The starting design is a 92-residue helical minibinder set against a sortase from unclassified Chloroflexota. Every structure and outcome described here is a computed prediction, and none rests on a binding measurement.

Target sequence: MDTFIENLKNGNAGQVVGVYVEDVLSLRVVQQPSSDAAYVSSVPNTATYFAMVRNITGNTGLLAHNYLAGAYFFNLRSGQSVTLIYGDGTTDEYVVSYAEEFQALSPNSPTSNFVNLGSGETLSSTDLFYRVYSGGTRTTFQTCIAQGNEDSWGRLFVIAPLE

Starting binder sequence: NEEEEEEEEEIREEREFEGLNFQHVFAAVAALLFAKRRAEDGDEEAKELYKEVKKQIRASVKNARKEEPSLKNKKVKKKIKKMLDEVEDLLD

Computed backbone of the complex, before any changes:
Amino acid sequence: MDTFIENLKNGNAGQVVGVYVEDVLSLRVVQQPSSDAAYVSSVPNTATYFAMVRNITGNTGLLAHNYLAGAYFFNLRSGQSVTLIYGDGTTDEYVVSYAEEFQALSPNSPTSNFVNLGSGETLSSTDLFYRVYSGGTRTTFQTCIAQGNEDSWGRLFVIAPLE
Amino acid sequence: NEEEEEEEEEIREEREFEGLNFQHVFAAVAALLFAKRRAEDGDEEAKELYKEVKKQIRASVKNARKEEPSLKNKKVKKKIKKMLDEVEDLLD
Repeated sequence: MDTFIENLKNGNAGQVVGVYVEDVLSLRVVQQPSSDAAYVSSVPNTATYFAMVRNITGNTGLLAHNYLAGAYFFNLRSGQSVTLIYGDGTTDEYVVSYAEEFQALSPNSPTSNFVNLGSGETLSSTDLFYRVYSGGTRTTFQTCIAQGNEDSWGRLFVIAPLE
Repeated sequence: NEEEEEEEEEIREEREFEGLNFQHVFAAVAALLFAKRRAEDGDEEAKELYKEVKKQIRASVKNARKEEPSLKNKKVKKKIKKMLDEVEDLLD
């Protein structure tokens, strides 16, 4: 871990630069440019910091493509420690609590409704955003679930409250 | 087979499109609409946040429309255009 932290430091104490979960993932975290609110890095082993989650909820959202670093999000399990690494090398600890999977009812629509695959509940996109990113202090991992030829068929969210 | 090859090409081109991404367009829009609601409810901090989020999404759409003509697959091009049109309608 210490070598991983040293390689990520950039001196910016306010910036998340990495995320680590033992035996599951060690990812660089990059920031979204101000000109692209939906940017997600196409670099392997890299998660993208979701700026709007921070700005609207005060919480942390981490994005990755399901065919790149997002594949690791499916291996996160309840009880695992999540270490957020800041640009000055300091860290915060979160703990994975649960994951939720949703099917997008209109995968190609920006206002798709979603069905919670565990409960069968239907949520609007806004209600889903609030559900997974708001509430108590947390880090939420988000990636897509592909099915067949639809890369955006569904979404995985892994919720890790602050410990 | 030919149908499977076409589907793989569509997924590949969608993944290579660097503009507004299908995986995340919903989240950006949800954030926008959430900020808009708080601003309409009189939250002064949310009014400024809504303006900034709207500006960022508008810039994202503008950048995505510059990239859209480079798309080769007609089905993918049509999907991207429709998504961009829908996002722009929400910014009015």

The binder's second helix lies along a largely nonpolar target surface that includes F50, M52, P110, F114 and F129. The loop before it reaches target V40, L63, H65, C144 and R155. Around this center, helix 1 meets target Y67, N149 and D151, helix 3 runs past target S35, M52 and N55, and helix 4 rests on the target loop from S109 to T111. All replacements are in the binder.

## Trial 1: H24F

H24, in the loop before helix 2, lies against target V40 and L63. With phenylalanine here, the design is expected to be a weaker binder. F24 touches target A38 instead, and helix 1 loses its contacts with target N149 and its salt bridge to D151. The larger, nonpolar ring probably fits the histidine's site poorly and shifts the binder. H24 stays.

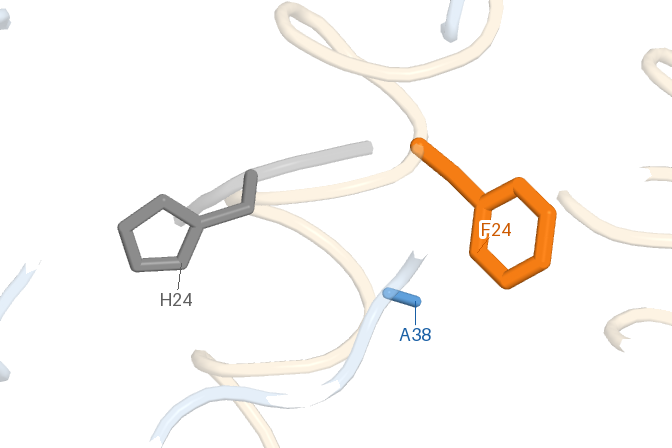
H24F near target A38, with the old binder laid onto the new pose; in close-ups the old side chain is gray, the new one orange and target residues blue. Only one of the repeated predictions is pictured each time, with dashes for its possible hydrogen bonds; the text goes by what most predictions agree on, which may be fewer bonds.

## Trial 2: F26E

F26, early in helix 2, sits among target F114, L128, Q142, R155 and F157. Replacing it with glutamate is expected to enhance affinity. E26 forms a salt bridge with target R155 and touches P110 and F114, while binder K79 gains a hydrogen bond to target N108. Pairing with the arginine apparently outweighs the lost aromatic contacts and a lost backbone hydrogen bond from binder Q23. This variant becomes the working design.

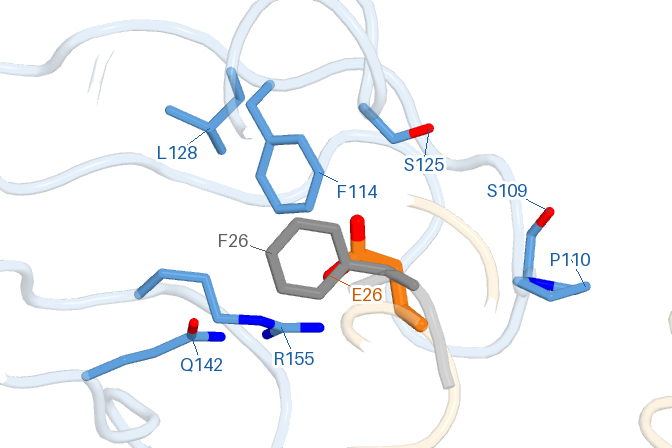
F26E amid target P110, F114, L128, Q142 and R155.

## Trial 3: E7K

E7 in helix 1 rests against target N149. Reversing its charge is predicted to leave binding about the same. K7 makes the same contact, which suggests that charge matters little at this spot. The working design keeps E7.

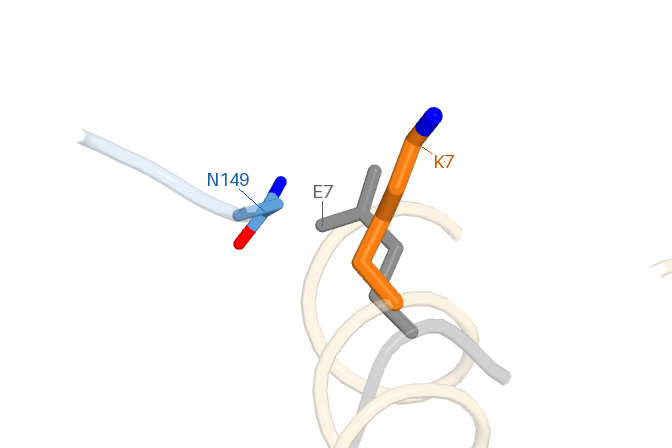
E7K beside target N149.

## Trial 4: A59N

A59 in helix 3 only grazes target S35. No appreciable change in affinity is expected from asparagine. N59 is just as loosely engaged with S35, so its amide seems to find no useful partner, and it is not adopted.

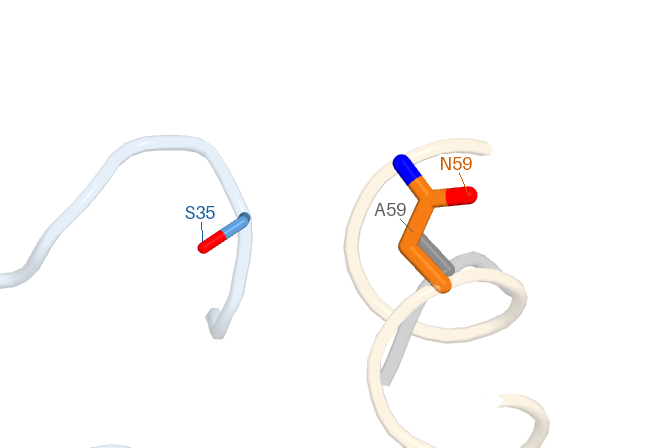
A59N beside target S35.

## Trial 5: A31L

A31, in the middle of helix 2, faces target M52 and F129. Leucine is predicted to diminish binding. L31 reaches target F50, M52 and I56 but leaves F129, and binder E26 loses contact with target F114. Although the surroundings are nonpolar, the added bulk probably keeps the helix from seating closely. Alanine is retained.

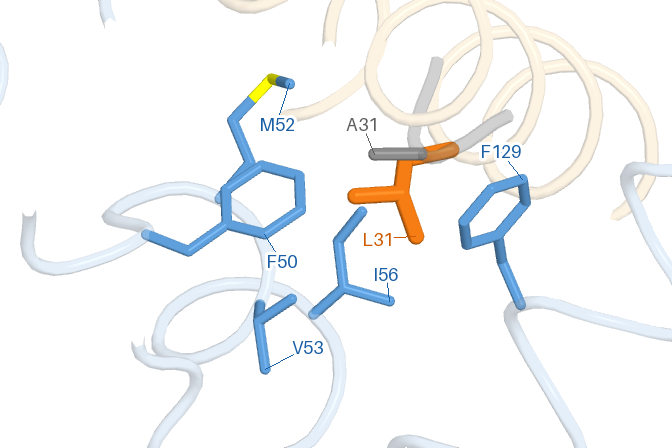
A31L among target F50, M52, I56 and F129.

## Trial 6: K79I

K79 in helix 4 lies along target N108 and hydrogen-bonds to it. The isoleucine variant is expected to be a much weaker binder and is set aside. I79 still touches N108 but cannot form the bond. The binder also loses the R15 salt bridge to target D151, the S60 hydrogen bond to D36 and the M83 contact with N108. The K79 bond also disappears in trials 3 and 4 at no evident cost, so a wider disturbance of the pose is the likelier cause.

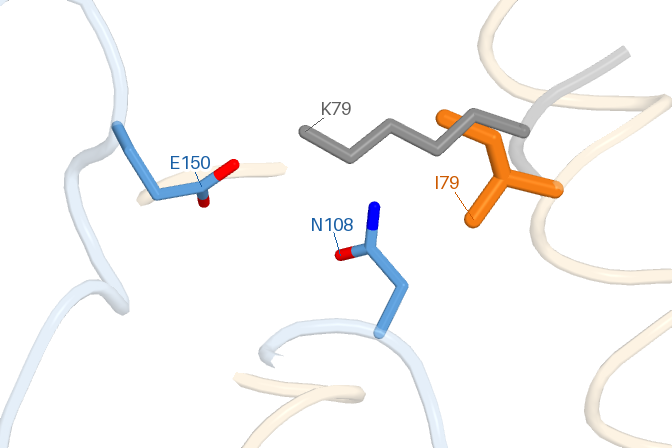
K79I with target N108 and E150.

## Trial 7: E86K

E86, further along helix 4, hydrogen-bonds to target S109 and leans on P110. Lysine is expected neither to help nor to hurt. K86 keeps the proline contact without the hydrogen bond, implying that the bond contributes little. E86 remains.

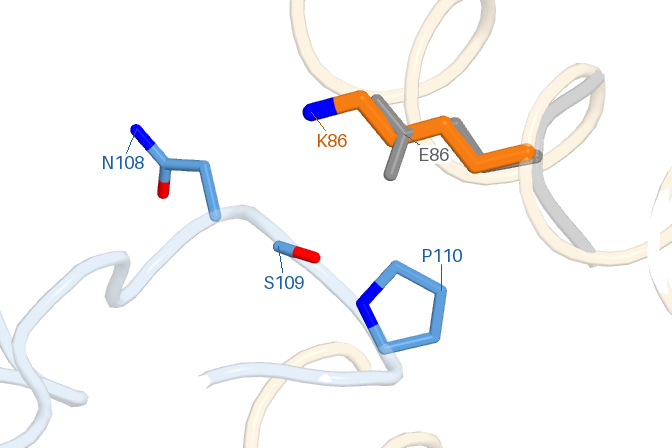
E86K beside target N108, S109 and P110.

## Trial 8: V53Y

V53 in helix 3 touches target M52. Tyrosine at this position is predicted to boost binding. Y53 preserves the methionine contact and adds a hydrogen bond to target N55. A longer side chain with a nonpolar ring and a polar tip plausibly suits this mixed patch. V53Y joins F26E in the working design.

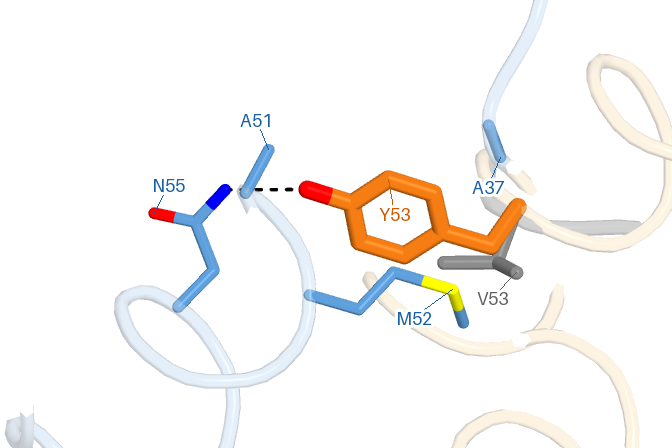
V53Y near target A37, A51, M52 and N55.

## Trial 9: R37N

R37, late in helix 2, forms a salt bridge with target D127. Predicted affinity is essentially unchanged with asparagine. N37 loses the bridge and just brushes target T126, while binder Y53 trades its hydrogen bond with target N55 for one with the backbone of A37. The bridge may be dispensable, or small adjustments elsewhere may offset its loss. Arginine stays.

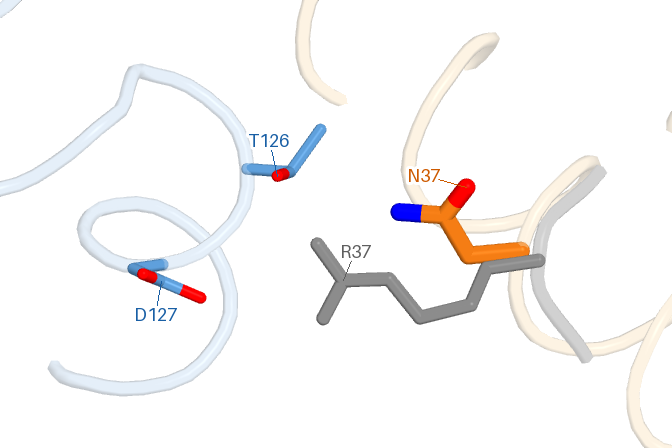
R37N next to target T126 and D127.

## Trial 10: Q23S

In the working design, loop residue Q23 lies against target C144. The serine variant is expected to bind about as well. S23 makes only glancing contact with target C144, S152 and R155, and binder Y53 again switches from target N55 to the A37 backbone. The full glutamine side chain seems unnecessary, but shortening it offers no advantage, so Q23 is kept.

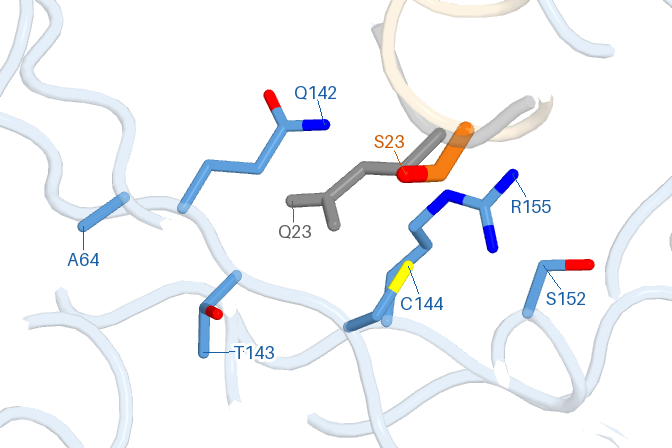
Q23S near target Q142, C144, S152 and R155.

## Trial 11: A59S

A59, with its slight contact to target S35, is now replaced by serine. This is predicted to make little difference to binding. S59 does hydrogen-bond to the S35 backbone, but a bond at the rim may be worth little more than the bonds to water it displaces. The working design retains alanine.

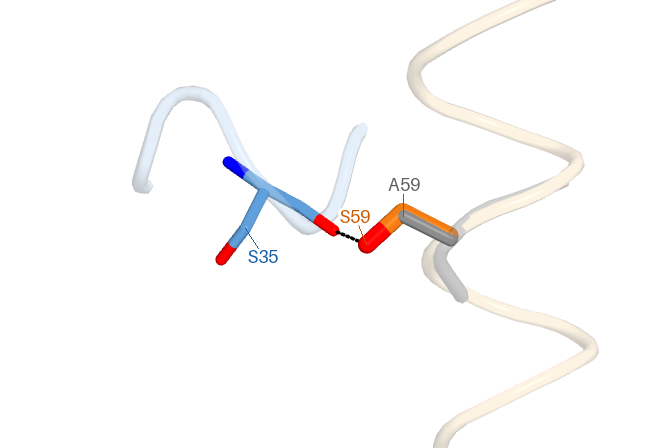
A59S beside target S35.

## Trial 12: R15F

R15 in helix 1 lies against target Y67 and forms a salt bridge with D151. Phenylalanine is expected to reduce affinity. F15 touches both residues and makes a backbone hydrogen bond to Y67, but it cannot pair with the aspartate's charge. That loss is the likely reason, and R15 is kept.

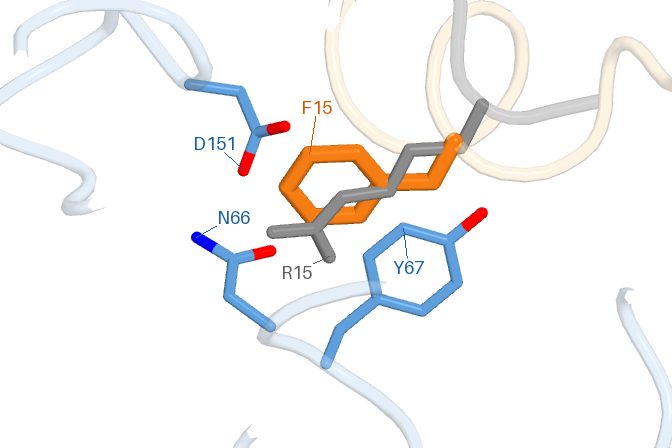
R15F with target N66, Y67 and D151.

## Trial 13: Q56K

Q56 in helix 3 touches target S34 and hydrogen-bonds to its backbone. With lysine, binding is predicted to hold steady. K56 only skims target S34, S35 and A37, while binder S60 gains a hydrogen bond to the target A37 backbone, perhaps in compensation. The replacement is not carried forward.

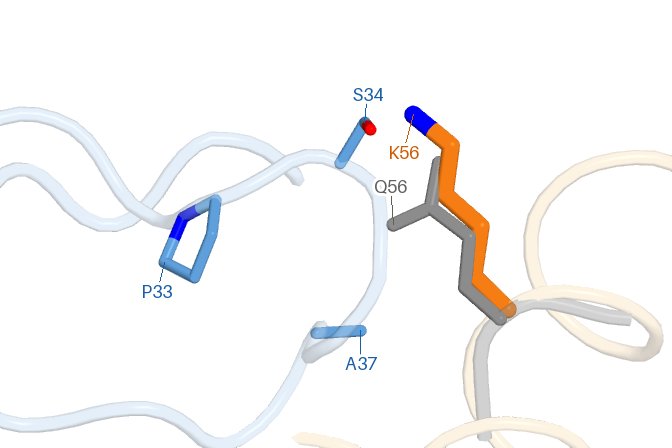
Q56K near target P33, S34 and A37.

## Trial 14: A27T

A27 in helix 2 faces target F50. Threonine is expected to have little effect on affinity. T27 keeps that contact and adds a hydrogen bond to target Q142, whose benefit may be canceled by the cost of burying a hydroxyl. A27 stays.

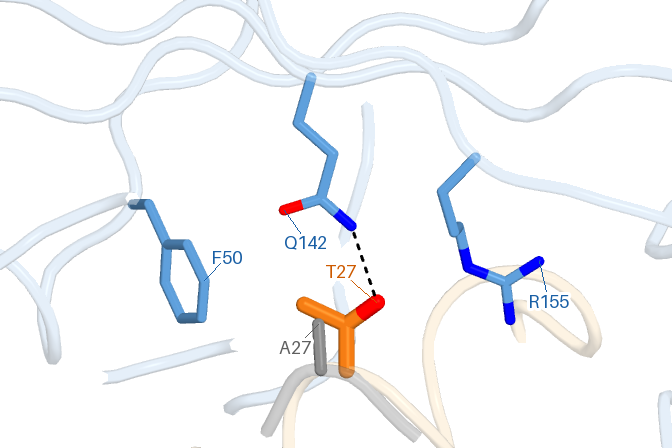
A27T among target F50, Q142 and R155.

## Trial 15: A28I/F34I

Both positions are in helix 2, where A28 touches target A38, and F34 lies among target I56, T126, F129 and Y130. Together the replacements are expected to help binding. I28 keeps its contact with A38 and extends to F50, while I34 gives up I56 but holds the other partners. Nearby, binder H24, V25 and A30 gain contact with target L63, P110 and T126, respectively, although binder R37 loses its salt bridge. Redistributing nonpolar bulk may seat the helix better, but neither replacement is tested alone, so the credit cannot be divided. Both enter the working design.

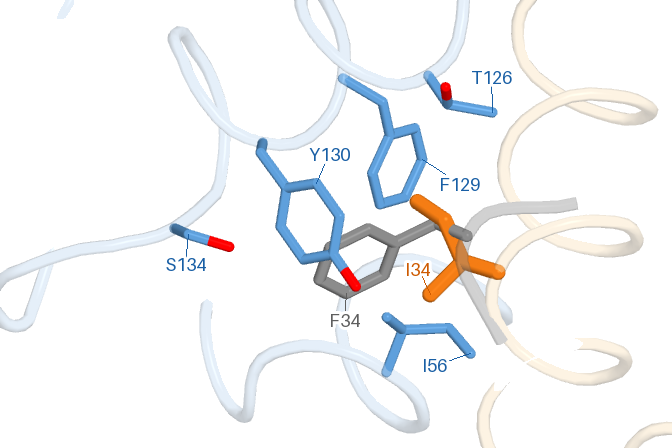
F34I amid target I56, T126, F129 and Y130.

## Trial 16: I11K

I11 in helix 1 rests against target N149. The lysine variant is expected to be neither a stronger nor a weaker binder. K11 keeps the contact and hydrogen-bonds to the backbone of target G148, and binder E10 gains a hydrogen bond to N149. These bonds are probably too exposed to add much, and I11 is retained.

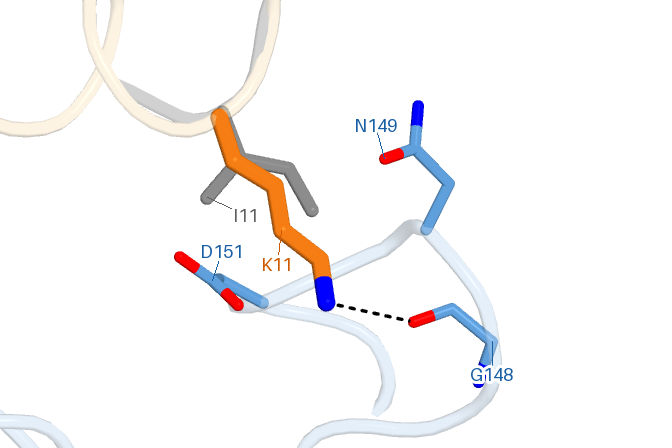
I11K near target G148, N149 and D151.

## The final design

The best design overall carries F26E/A28I/F34I/V53Y. It is expected to be a much stronger binder than the starting design, and its interface is modelled with confidence.

Final binder sequence: NEEEEEEEEEIREEREFEGLNFQHVEAIVAALLIAKRRAEDGDEEAKELYKEYKKQIRASVKNARKEEPSLKNKKVKKKIKKMLDEVEDLLD

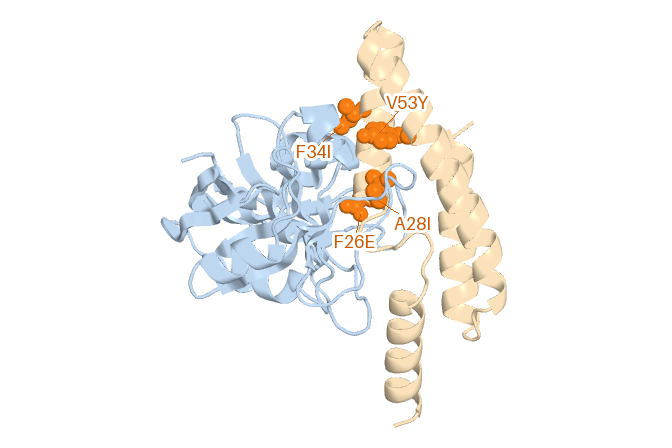
The final complex, with the target pale blue, the binder pale orange and the side chains that differ from the start as orange spheres.

## What the target wants from a binder

The predictions favor an interface carried by helix 2 and the loop before it, with side chains sized to fit. Binder position 26 does better with a glutamate facing target R155 than with an aromatic ring. Isoleucines at 28 and 34 are favored as a pair, the first against target A38 and F50 and the second against T126, F129 and Y130. Position 31 prefers a small alanine against target M52 and F129, and position 24 prefers histidine beside V40 and L63.

Around this center, the predictions favor arginine at binder position 15 to pair with target D151, tyrosine at 53 to span M52 and N55, and lysine at 79 near N108. Positions 7, 11, 23, 27, 37, 56, 59 and 86 tolerate the replacements tried, and an extra hydrogen bond at 11, 27 or 59 brings no predicted gain. The changes to avoid are added bulk at 31 and nonpolar replacements for H24, R15 and especially K79.